The target is O-linked GlcNAc transferase from Rickettsia, possibly a single domain of it: MQHEISIKLEHSRYEAAIRNCEKSKELEPHDKAICLLYLGKYEEAINNLNKAIELNPNAASRYYNKGQCLYRLKRLEEAIEAYDNTISLRPRDAKSYNNKGKCLYELGRLEEARIALEKAVKLRPYYGIAKHNRNILIRKFGKQYRARVVL

The starting design is a 70-residue minibinder: MSLYKFLHSIAAELMKKGEVKKLIDLYDEIFHNILMDIEENKNPEELIELLREVRSQFKEKIKEFRKKNR

The binder's first two helices lie across a mostly helical site. Helix 1 meets a largely nonpolar patch around the target's C35, Y38 and L39, while helix 2 runs past the target's S61, Y64, R90 and K95. All structures and binding effects here come from a prediction model, not from laboratory tests.

## Variant 1: positions 14, 29 and 39

With L to G at position 14, E to H at position 29 and E to W at position 39, the interface is predicted to become far weaker. The binder's E29 and E39 form salt bridges with the target's K95 and R90, and neither replacement is acidic. Glycine also tends to destabilize helices. The variant cannot be placed reliably, and any of these substitutions could be responsible.

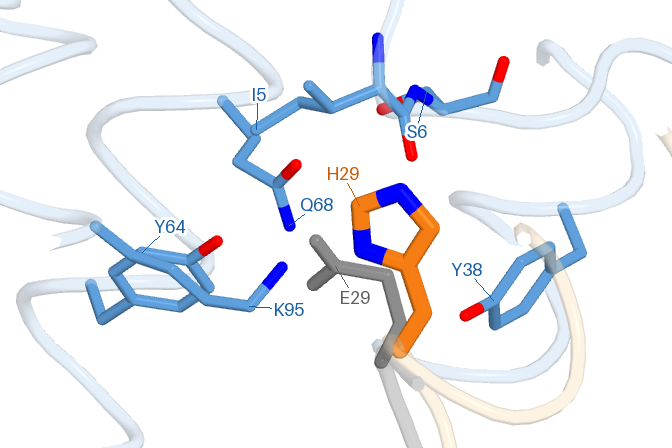
E to H at position 29, overlaid on the earlier pose near target Y64 and K95, with the old side chain gray, the new one orange and target residues blue. Throughout, dashed lines are the polar contacts of just the one model drawn; the text follows the consensus of the predictions, so the two can differ.

## Variant 2: position 6

The binder with F to L at position 6 is a weaker predicted hit than the running best. In helix 1, phenylalanine spans the target's A17, C21, C35, Y38 and L39. Leucine reaches only A17 and C35, suggesting that this patch needs a broader side chain.

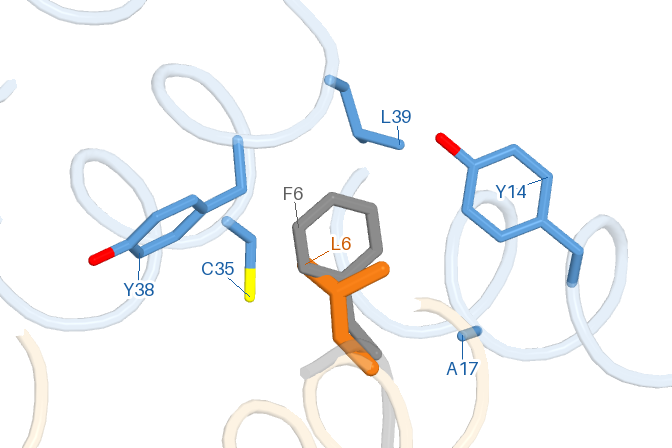
F to L at position 6 near target A17, C35 and Y38, with the old binder overlaid on the new pose.

## Variant 3: position 3

L to I at position 3 seems to hurt predicted binding. Isoleucine keeps leucine's contacts with the target's D31 and I34 and adds C35, so the local contacts do not explain the decline.

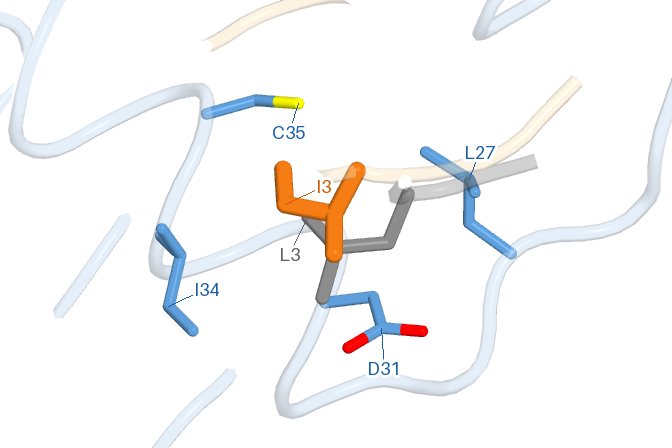
L to I at position 3, beside target D31, I34 and C35.

## Variant 4: position 39

For E to F at position 39, the computed verdict is a greatly impaired binder. The helix 2 glutamate pairs with the target's R90, whereas phenylalanine only grazes it. Losing that charge pair is a likely cause, though the binder's L7 also loses contact with the target's Y38.

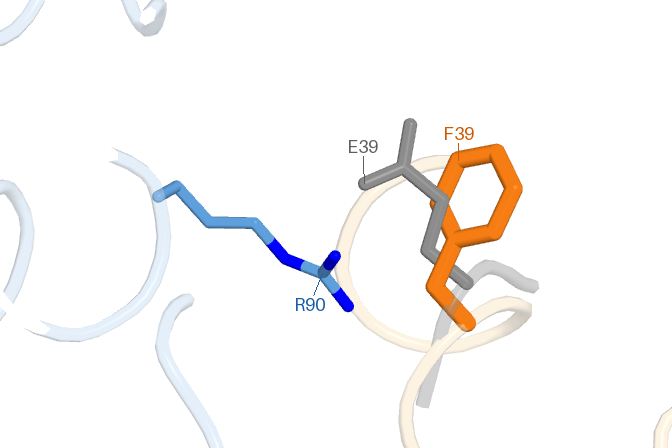
E to F at position 39, beside target R90.

## Variant 5: position 6

The variant with F to M at position 6 is modelled as a worse binder than the running best. Methionine touches the target's C21 and C35 but, like leucine, misses Y38 and L39. A flexible hydrophobic chain apparently cannot stand in for the flat ring.

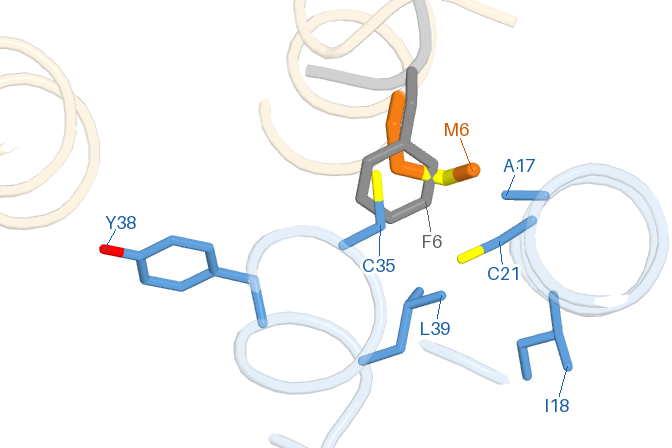
F to M at position 6, among target C21, C35, Y38 and L39.

## Variant 6: positions 25, 28 and 36

Given D to E at position 25, D to S at position 28 and M to D at position 36, the binder is expected to bind far less strongly. No dependable pose emerges. Serine cannot reproduce D28's salt bridges to the target's K95 and R124, and aspartate puts a charge where M36 rests against the target's A60, S61, Y64 and R90. Either could be costly.

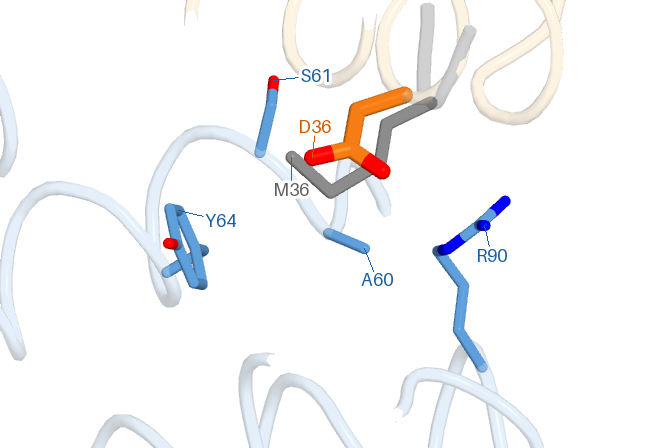
M to D at position 36, overlaid on the earlier pose near target S61, Y64 and R90.

## Variant 7: positions 25, 26 and 37

Under D to E at position 25, L to F at position 26 and D to M at position 37, the predicted interface becomes stronger, and this is the new running best. Along helix 2, E25 reaches the target's I129, and F26 keeps leucine's contact with Y38 while losing I7. M37 trades polar bonds to the target's S61 and R62 for contact with H30. The binder's I30 also meets the target's Y38. Better nonpolar packing may explain the gain, but no substitution can be credited alone.

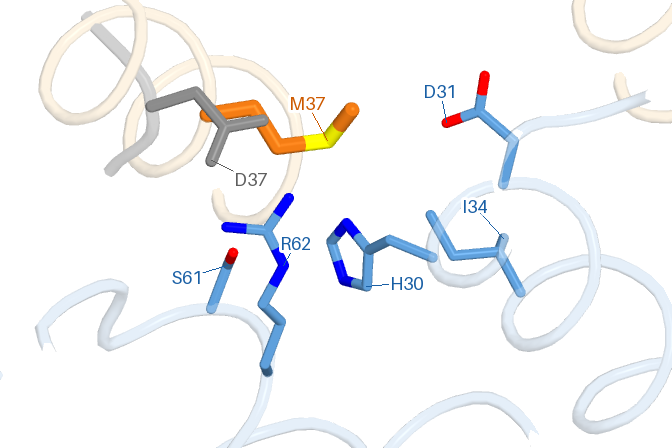
D to M at position 37, near target H30, S61 and R62.

## Variant 8: positions 3, 9, 25 and 40

Combining L to I at position 3, S to L at position 9, E to D at position 25 and E to H at position 40 gives a weaker predicted hit than the running best. The binder's L9 gains the target's Y14, but D25 only brushes I129. H40 shifts toward the target's N58, giving up glutamate's hydrogen bonds to A60 and S61. Those losses may contribute, as may the isoleucine, which was unfavorable alone.

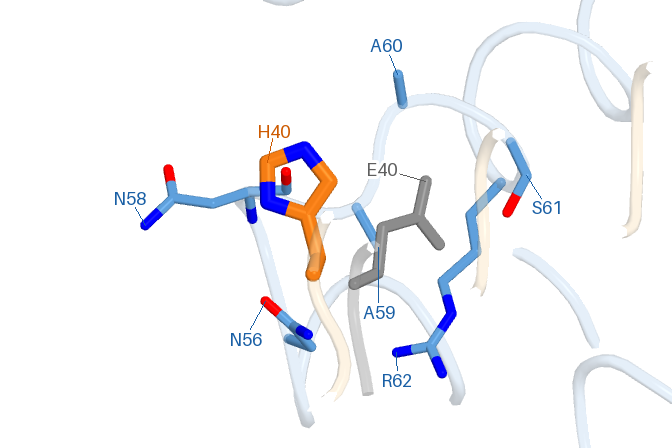
E to H at position 40, near target N58, A59, A60 and S61.

## Variant 9: position 32

H to K at position 32 seems to hurt predicted binding severely, leaving the binder's placement uncertain. The histidine nestles among the target's Y64, D93 and K95 and hydrogen-bonds to D93. Lysine lacks its ring and would bring positive charge close to K95, which may explain the result.

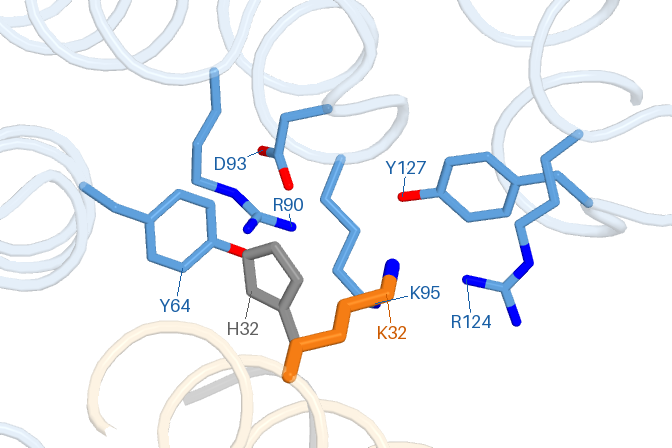
H to K at position 32, overlaid on the earlier pose near target Y64, D93 and K95.

## Variant 10: positions 13, 32, 33 and 36

For E to K at position 13, H to V at position 32, N to S at position 33 and M to Y at position 36, the computed verdict is a greatly impaired binder. In the running best, E13 pairs with the target's R13, while H32 and N33 hydrogen-bond to its D93 and N65. The substitutions put all of this at risk and add bulk at position 36. Without a trustworthy pose, their effects cannot be separated.

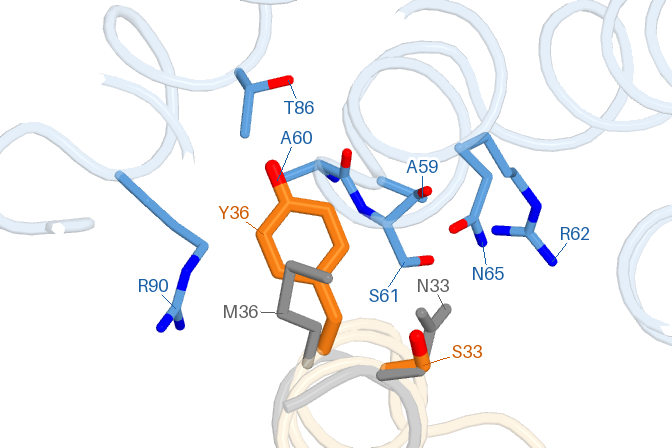
M to Y at position 36 and N to S at position 33, overlaid on the earlier pose near target S61, N65 and R90.

## Variant 11: position 16

The variant with K to Q at position 16 is predicted to be about as good a binder as the running best, which stays in place. Neutral glutamine removes a positive charge near the target's R13 and makes no lasting contact. Any repulsion there appears to matter little.

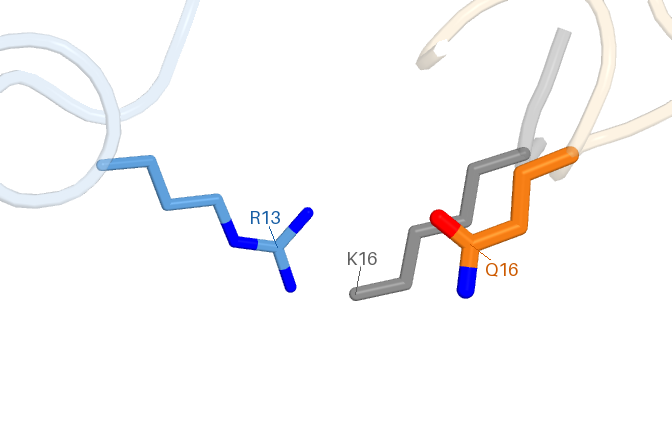
K to Q at position 16, near target R13.

## Variant 12: positions 10, 29 and 39

If the binder takes I to V at position 10, E to D at position 29 and E to T at position 39, it is expected to bind less strongly. V10 leaves the target's Y38 for its I7 and L9. The shorter D29 loses the target's Y64 and K95, hydrogen-bonding to Y38 and sitting near the like-charged E4. T39 keeps only a hydrogen bond to the target's R90. Reach and charge may both matter.

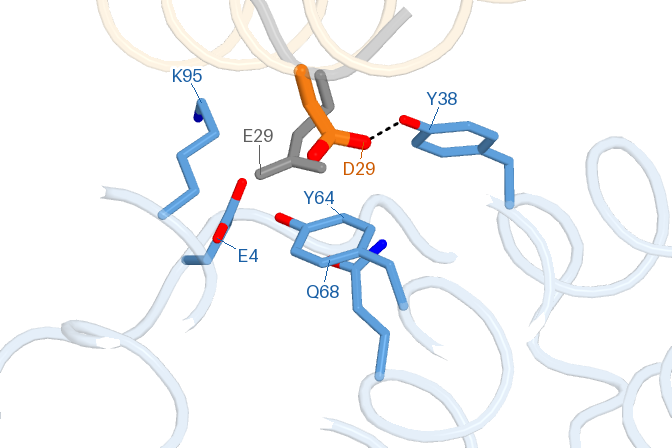
E to D at position 29, near target E4, Y38, Y64 and K95.

## Variant 13: positions 2, 13 and 40

With S to G at position 2, E to Q at position 13 and E to K at position 40, the modelled interface becomes far weaker, and no pose is convincing. The binder's S2 has no regular partner, but glutamine cannot keep E13's salt bridge to the target's R13. Lysine cannot accept hydrogen bonds as E40 does at the target's A60 and S61. Both losses are plausible causes.

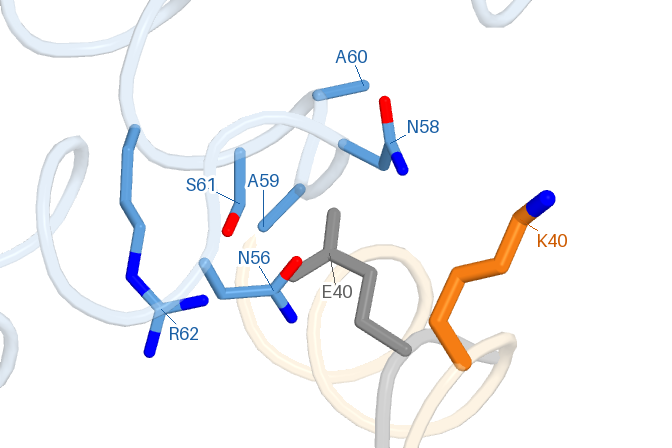
E to K at position 40, overlaid on the earlier pose near target A59, A60 and S61.

## Variant 14: positions 9, 16, 61 and 65

The binder with S to A at position 9, K to R at position 16, K to N at position 61 and F to L at position 65 is a stronger predicted hit and becomes the running best. Alanine, which suits a helix, adds contact with the target's Y14. R16 remains near the target's R13, and positions 61 and 65 in helix 3 stay off the interface. The new contact may help, though effects on the binder's fold could too.

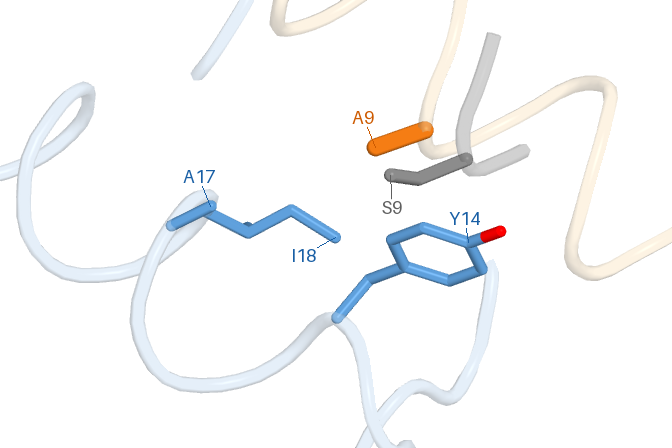
S to A at position 9, near target Y14, A17 and I18.

## Variant 15: positions 6, 14, 26 and 39

Together, F to T at position 6, L to M at position 14, F to I at position 26 and E to R at position 39 seem to hurt predicted binding greatly. The pose shifts. T6 loses the target's I18, C21 and Y38, while M14 and I26 lose touch with the target. R39 faces the target's R90, replacing attraction with likely repulsion. The outcome fits the earlier single substitutions at positions 6 and 39.

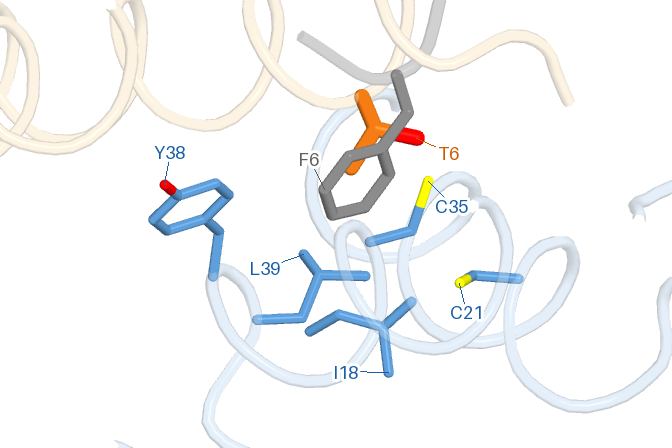
F to T at position 6, among target I18, C35, Y38 and L39.

## Variant 16: position 1

For M to H at position 1, the computed verdict is an improved binder, and the substitution is kept. The terminal methionine has no consistent target contact, and histidine only skims the target's D31. So faint a contact does not really explain the gain.

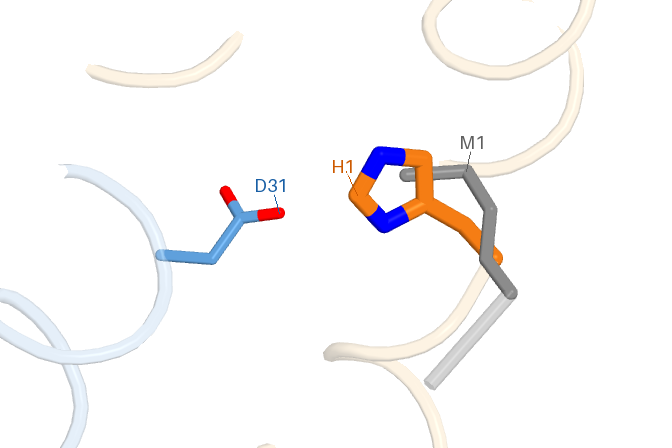
M to H at position 1, near target D31.

## What this target wants

The best design overall carries the substitutions of variants 7, 14 and 16, and is predicted to bind far better than the start, with a confidently modelled interface: HSLYKFLHAIAAELMRKGEVKKLIEFYDEIFHNILMMIEENKNPEELIELLREVRSQFKENIKELRKKNR

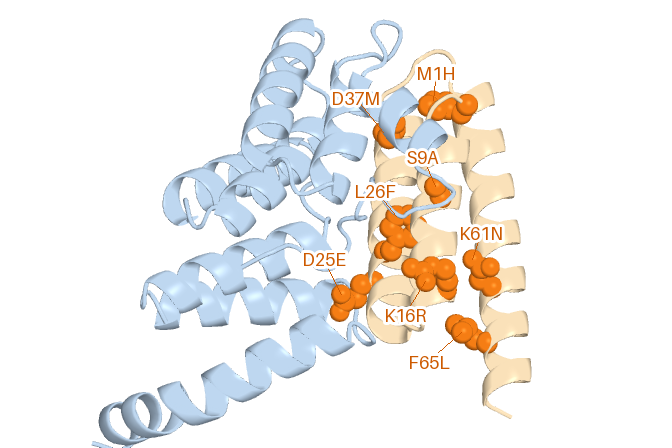
The final complex, with the target pale blue, the binder pale orange and side chains that differ from the start as orange spheres.

On helix 1, the predictions favor leucine at position 3 and phenylalanine at position 6, whose ring covers the target's C35, Y38 and L39. On helix 2, they favor histidine at position 32 against the target's D93 and glutamate at position 39 against its R90. Single substitutions support each of these.

Evidence elsewhere comes from combined substitutions or contacts alone. It favors the binder's acidic D28 and E29 near the target's K95, N33 bonding to N65, and E40 bonding to A60 and S61. Nonpolar binder residues complete the interface: A9 against the target's Y14, F26 and I30 against Y38, M36 against Y64, and M37 against H30 and I34.

The predictions argue against replacing the ring at position 6 with a nonaromatic side chain, removing the acids that face the target's basic residues, or putting lysine at position 32.